Scientist: A tryptophan sits beside a leucine in a loop of our target, a DUF2846 domain-containing protein from Aliarcobacter cryaerophilus.

The target sequence is MKNLIKTLGASLLLLAIFTGCSSKDMQVAQNNDALKKPENGNAKILFYRSSTLGSAIQSSIFVIKDNNPQIVGIVGAKKKMVYELNPGKYIFMVVAEASDFMYAEVDANKMYYVNIVPRMGLWKARFSLEPKDANLVSQEALNSYILVEPNKNTIDWYNENYSSVLEKYNEYFEKWMSKDISSRPKLYPDFGK

The starting minibinder is SLAYKIFLKKFRKKYKKKLKKLADHPEKKDEKLEKIKAFVKKHSDRLTEDDLDDAMDDFFSTALKIVQAGRMTDKEANDLIARFKKFLLSLA

Predicted starting complex, target first:
């Protein structure tokens, strides 16, 4: 009886995970207004994930404010999202089982492009942020990715997982800062359009 | 140690050459994978866990590049990656 209950419970858990996994923590955007070039003095960064390699693993993106990671979004394979921000200098963090970082400097009224690239070591999967020159990005490829945006579930996930996210920031940020500067990606102001 | 640093430099150079051969000839992926595995196994007693981790990362990045060039499907790359990861874990 106990073994049958455990077996049924495991089967039901797998079914629930399958039926609820695709968009629970983000939603498909209701329109494409976010993709419009900013004209209001802000900048936008389009984060996208061009590869299905590592597709079982979600990548979560944060902006670092006063040593505190704040949620930007959760991006699955073949999806994209837009983050609107003031002009200035930023550090972004991407999190999976490990973490990586990107420096950014963004100018007003520009759209920027950042690819979320899977990395796989022997022990942990991670992502890297790959800044792209807007003039070199394929709009055809980008149009094939599903535009997603944060919802209440995104915020709930962030609140539930903040301690783990902060732990990852504290563990990996010093390691990243110790890397040679050529190994630390930077989104430059003139990469935007 | 100095002996380890010299070994590792030579190992990485040869390993990257074998990865390049896989990237240049993805139609021979199964043959290239076995040659890469044999090379790593030959030197496995001198490789640390961090060295194996780096080898896995470089292999994965190579497979990704082949897929991005349209010369291997996602399915083929995932199979190759899973087989190499299983192999490296058997050495750790």
């Amino acid at each position: 009886m106990k073994n049958l209950i455990k077996t049924l419970g495991a089967s039901l858990l797998l079914l629930a995970i399958f039926t609820g996994c695709s968009s629970k923590d983000m939603q498909v955007a209701q329109n494409n207004d976010a993709l419009k070039k900013p004209e209001n003095g802000n900048a936008k960064i389009l984060f996208y994930r061009s590869s299905t390699l590592g597709s079982a693993i979600q990548s979560s993106i944060f902006v670092i404010k006063d040593n505190n990671p704040q949620i930007v979004g959760i991006v699955g394979a073949k999806k994209k999202m837009v983050y609107e921000l003031n002009p200035g200098k930023y550090i972004f963090m991407v999190v999976a089982e490990a973490s990586d970082f990107m420096y950014a400097e963004v100018d007003a009224n520009k759209m920027y492009y950042v690819n979320i690239v899977p990395r796989m070591g022997l022990w942990k999967a991670r992502f890297s942020l790959e800044p792209k020159d807007a003039n070199l990005v394929s709009q055809e490829a980008l149009n094939s990715y599903i535009l997603v945006e944060p919802n209440k579930n995104t915020i709930d996930w962030y609140n539930e997982n903040y301690s783990s996210v902060l732990e990852k920031y504290n563990e990996y940020f010093e390691k990243w800062m110790s890397k040679d500067i050529s190994s630390r990606p930077k989104l430059y102001p003139d990469f935007g359009k | 140690s100095l002996a380890y640093k010299i070994f590792l430099k030579k190992f990485r150079k040869k390993y990257k050459k074998k990865l390049k051969k896989l990237a240049d000839h993805p139609e021979k992926k199964d043959e290239k994978l076995e040659k890469i595995k044999a090379f790593v196994k030959k030197h496995s007693d001198r490789l640390t866990e961090d060295d194996l981790d780096d080898a896995m990362d470089d292999f994965f990045s190579t497979a990704l590049k082949i897929v991005q060039a349209g010369r291997m499907t996602d399915k083929e790359a995932n199979d190759l990656i899973a087989r190499f990861k299983k192999f490296l874990l058997s050495l750790a």

How does the binder meet that loop?

Colleague: Through its third and fourth helices. Every structure and outcome here is computed, and none is measured. Each mutant of the binder is compared with the reference, the best design so far.

Scientist: What does Lys32Gln do?

Colleague: Lys32, in helix 2, has no lasting contact with the target. Predicted affinity is essentially unchanged, so the starting design remains the reference. Glutamine finds no partner either, which probably explains the indifference.

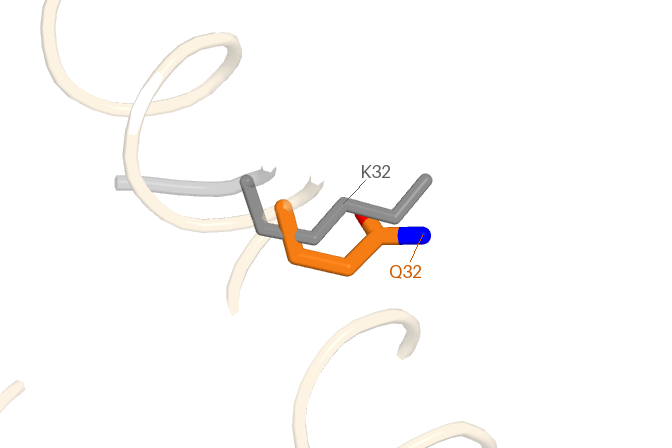
Lys32Gln has no target residue near enough to draw; close-ups show old side chains in gray, new ones in orange and target residues in blue. In every panel, a dashed line is a polar contact in that particular model; a bond that most other predictions lack is treated as absent in the text.

Scientist: And Lys32Gln+Ala63Leu+Lys85Arg+Leu89Lys?

Colleague: Lys32 and Ala63 lack steady partners. In helix 4, Lys85 rests on target Leu122, and Leu89 on Leu122 and Trp123. The combination is predicted to boost binding and becomes the reference. Leu63 grazes target Leu53, Lys89 keeps the leucine's partners, and Arg85 lies against Met120 while hydrogen-bonding to the backbone of Gly121, Leu122 and Trp123. Arginine's branched tip may suit this loop, though its contribution isn't isolated.

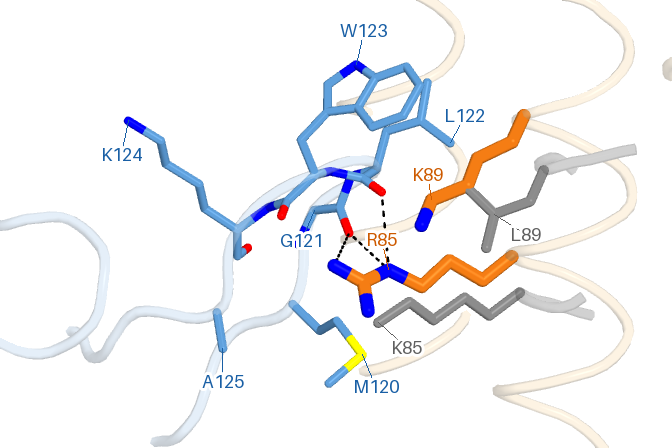
Lys85Arg and Leu89Lys beside target residues Met120 through Ala125.

Scientist: How about Ser61Asp in helix 3?

Colleague: Ser61 only brushes target Arg119. The mutant is predicted to bind more weakly. Aspartate forms a salt bridge with Arg119, while binder Leu64 loses target Ser51. Perhaps the charge pair doesn't repay the cost of shedding water.

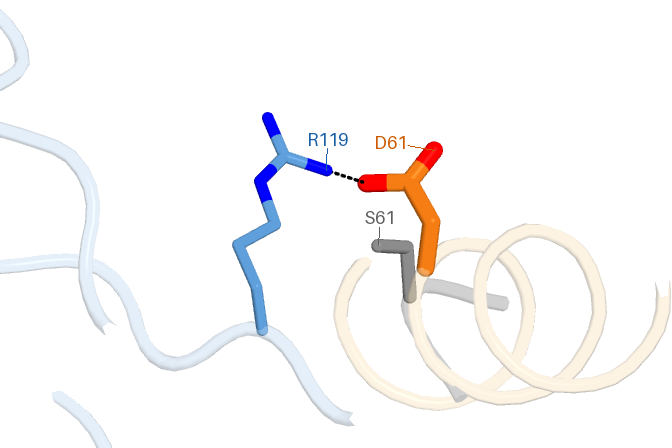
Ser61Asp beside target Arg119.

Scientist: What happens with Ala77Gly?

Colleague: Ala77, in helix 4, sits against target Leu53. Predicted affinity decreases. Glycine hardly reaches Leu53, so the missing methyl group probably costs packing, and added flexibility may loosen the helix.

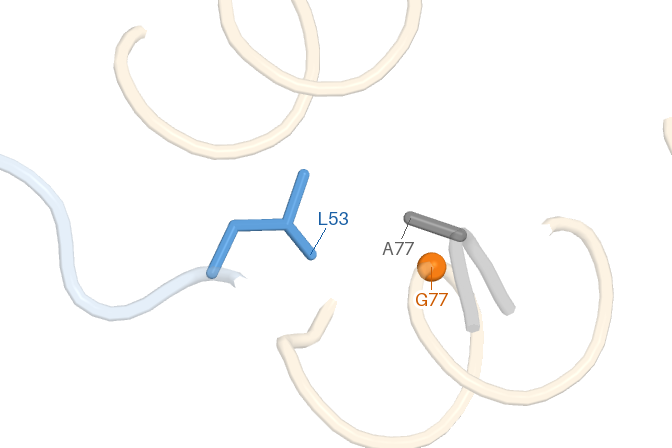
Ala77Gly beside target Leu53.

Scientist: And Asp53Pro?

Colleague: Binder Asp53 lies against target Gly121 and Leu122, hydrogen-bonding to the latter's backbone. Proline is predicted to destabilize the complex greatly. It still touches Leu122, but that bond disappears, as do those from binder Glu49 to Trp123 and binder Asp57 to Met120. Proline likely distorts helix 3.

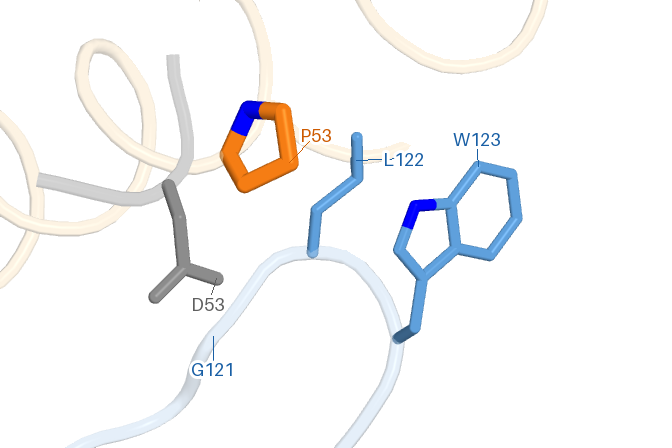
Asp53Pro with target Gly121, Leu122 and Trp123.

Scientist: What about Leu64Asp?

Colleague: Leu64, in helix 3, contacts target Ser51 and Pro118. This mutant is predicted to bind more tightly and becomes the reference. Asp64 hydrogen-bonds to Ser51 and touches Leu53, while binder Gln68 settles against target Ser50 and Ser51. A short polar side chain seems to suit these serines.

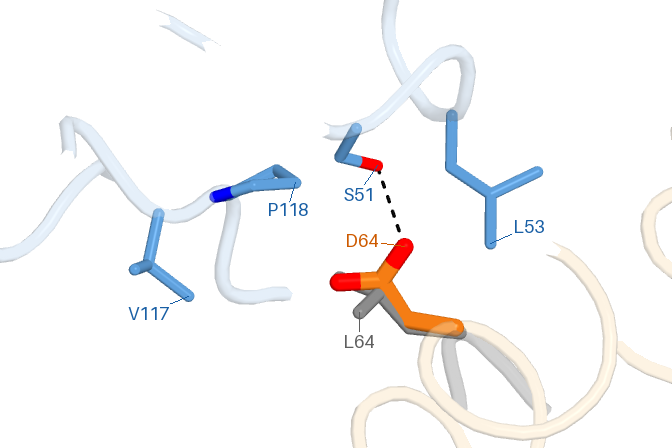
Leu64Asp among target Ser51, Leu53, Val117 and Pro118.

Scientist: How does Leu52Met+Met56Phe+Asp57Ser+Gln68Met fare?

Colleague: Binder Leu52 grazes target Leu122, and Met56 covers Met120 through Leu122. Asp57 has a salt bridge to Arg119 and a backbone-to-backbone hydrogen bond with Met120, while Gln68 hydrogen-bonds to Ser50. The calculation strongly disfavors this set. Met52 and Phe56 keep their predecessors' partners, and Ser57 bonds to target Arg126 and Met120's backbone. Position 57's salt bridge and position 68's hydrogen bond vanish; either loss could contribute.

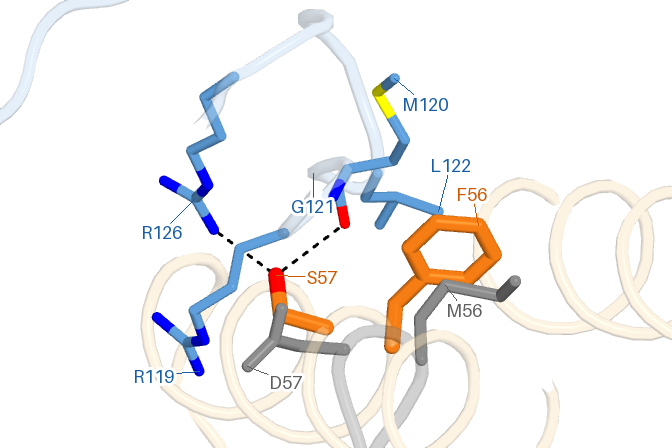
Met56Phe and Asp57Ser with target Arg119 through Leu122 and Arg126.

Scientist: And Ala92Leu, at the binder's tail?

Colleague: Ala92 lightly touches target Leu122 and Trp123. Predicted affinity stays about level, and the reference stands. Leucine leans on Trp123 while binder Met56 loses Met120, so the changes may cancel.

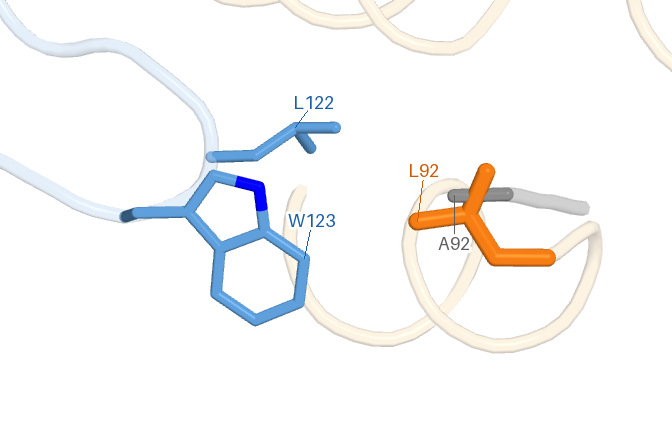
Ala92Leu beside target Leu122 and Trp123.

Scientist: What of Phe60His+Leu63Asn+Asp74Glu+Leu88Ile?

Colleague: Phe60 nestles among target Leu53, Pro118, Arg119 and Met120. Leu63 skims Leu53, Asp74 hydrogen-bonds to Thr52, and Leu88 meets Leu122. Predicted affinity decreases sharply. The binder can't be placed reliably, so its new contacts are unknown. Polar replacements at 60 and 63 may spoil hydrophobic packing, but no single mutation can be blamed.

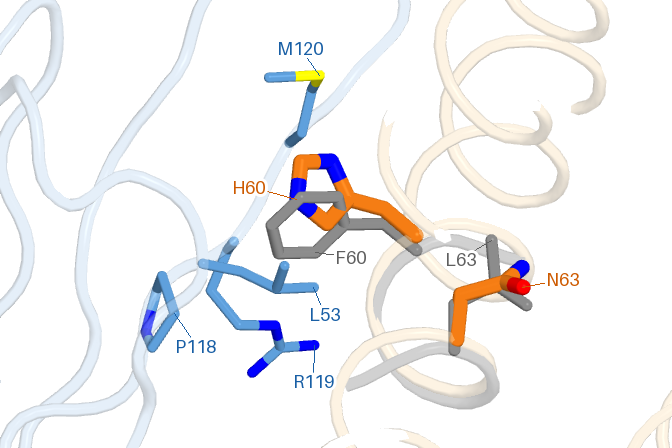
Phe60His and Leu63Asn, overlaid on the reference pose, near target Leu53 and Pro118 through Met120.

Scientist: What if Lys89Leu restores the original leucine?

Colleague: Lys89 lies along target Leu122 and Trp123. The mutant is predicted to bind about equally well, so lysine stays. Leucine touches the same residues, suggesting that either carbon chain serves, although some contacts of binder Arg85 shift.

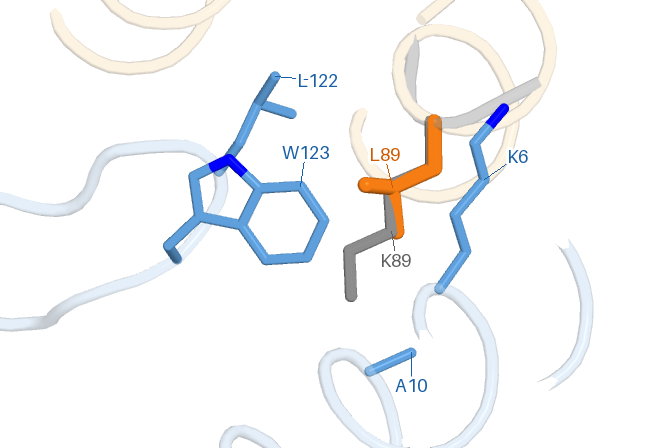
Lys89Leu, with the old binder overlaid on the new pose, near target Lys6, Ala10, Leu122 and Trp123.

Scientist: And Asp74Glu+Ile81Leu+Lys89Asn+Ala92Lys?

Colleague: Asp74 bonds to target Thr52, and Ile81 brushes Leu53 and Met120. Lys89 rests on Leu122 and Trp123, which Ala92 grazes. Together these mutations are predicted to diminish binding. Glu74 keeps the Thr52 bond and adds packing, but Asn89 scarcely reaches Leu122, and binder Glu49 loses its bond to Trp123. A looser hold on that loop may be responsible.

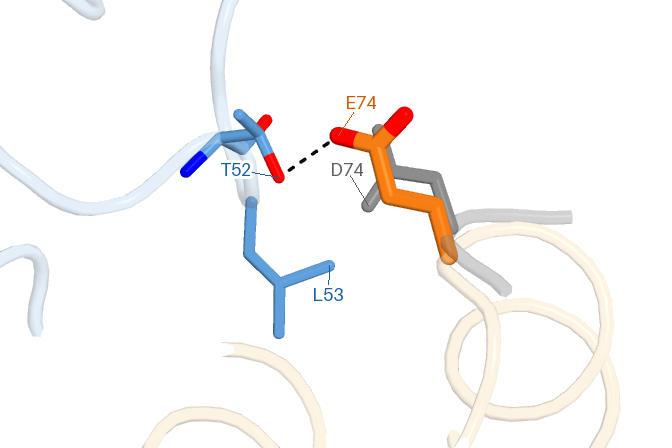
Asp74Glu beside target Thr52 and Leu53.

Scientist: How about Glu49His+Val67Pro+Ile81Val+Leu88Met?

Colleague: Glu49 hydrogen-bonds to target Trp123, Val67 skims Thr52 and Leu53, Ile81 skims Leu53 and Met120, and Leu88 contacts Leu122. This mutant is predicted to bind far more weakly. Met88 retains Leu122, but neither His49 nor Pro67 engages the target steadily. The lost bond and a proline within helix 3 are both plausible causes.

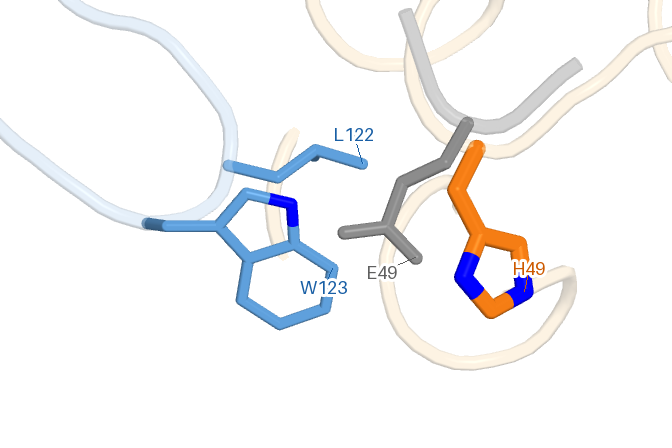
Glu49His with target Leu122 and Trp123.

Scientist: What does Asp64Tyr do?

Colleague: Asp64 bonds to target Ser51 and touches Leu53. Tyrosine is disfavored by the calculation. It hydrogen-bonds to Ser50 and spreads over Ser51, Leu53, Val117 and Pro118, but binder Gln68 loses its packing against the serines. That packing is also absent with leucine at 64, so larger side chains may crowd Gln68 out.

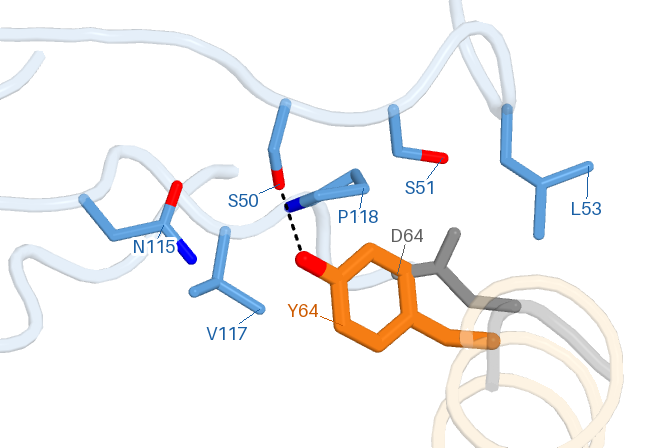
Asp64Tyr among target Ser50, Ser51, Leu53, Val117 and Pro118.

Scientist: And Asp57Ser alone?

Colleague: Asp57 pairs with target Arg119's charge and Met120's backbone. The mutation is predicted to destabilize the complex, though less than the earlier set containing it. Serine bonds to target Arg126 and Arg119's backbone, and binder Asp53 and Asp58 pick up salt bridges. However, binder Met56 and Arg85 lose Met120, suggesting that Asp57 helps seat the loop.

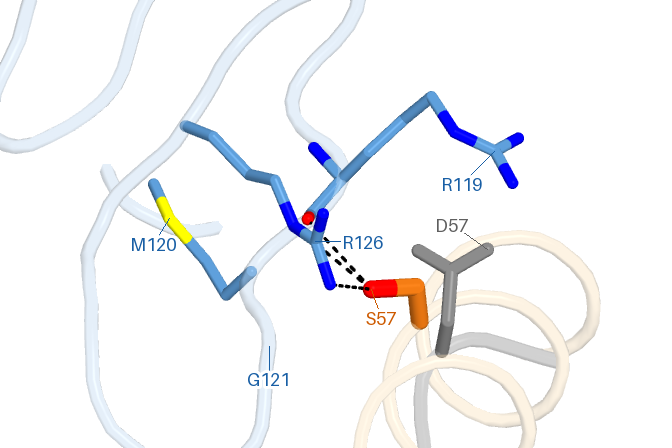
Asp57Ser with target Arg119, Met120, Gly121 and Arg126.

Scientist: What about Phe60Ile+Leu63Thr+Asn78Arg+Leu88Tyr?

Colleague: Phe60 spans target Leu53 and Pro118 through Met120, Leu63 and Asn78 graze Leu53, and Leu88 rests on Leu122. These mutations are predicted to diminish binding severely. No trustworthy arrangement emerges, so contacts can't explain it. Both mutants with this problem alter positions 60, 63 and 88, hinting that something among them matters.

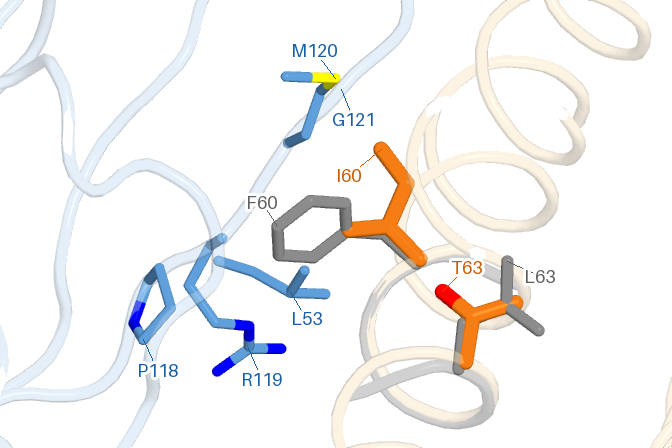
Phe60Ile and Leu63Thr, overlaid on the reference pose, near target Leu53 and Pro118 through Gly121.

Scientist: Which design comes out best?

Colleague: The one carrying Lys32Gln+Ala63Leu+Leu64Asp+Lys85Arg+Leu89Lys. It is predicted to bind far more tightly than the start, with a confidently modelled interface.

Its sequence is SLAYKIFLKKFRKKYKKKLKKLADHPEKKDEQLEKIKAFVKKHSDRLTEDDLDDAMDDFFSTLDKIVQAGRMTDKEANDLIARFRKFLKSLA

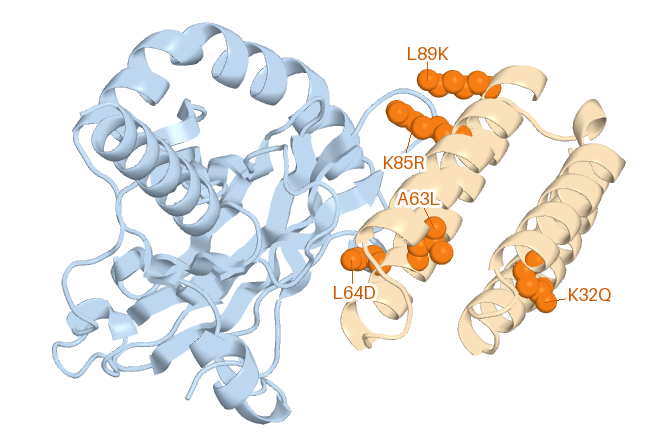
The final complex, with the target pale blue, the binder pale orange and side chains that differ from the start as orange spheres.

Scientist: So what does this target want from a binder?

Colleague: The predictions favor a hydrophobic center ringed by polar contacts. Binder Phe60, Met56 and Leu88 cover target Leu53 and Pro118 through Leu122, though none is varied alone. Around them, Asp53 and Arg85 bond to the target loop's backbone, Asp57 pairs with Arg119, and Glu49 bonds to Trp123. Target Ser50, Ser51 and Thr52 suit polar partners: Gln68, a short Asp64 and Asp74. Binder positions 32, 89 and 92 tolerate some change. The calculations argue against proline in helix 3, glycine at 77, serine at 57, aspartate at 61 and bulk at 64, even where the substitution adds contacts.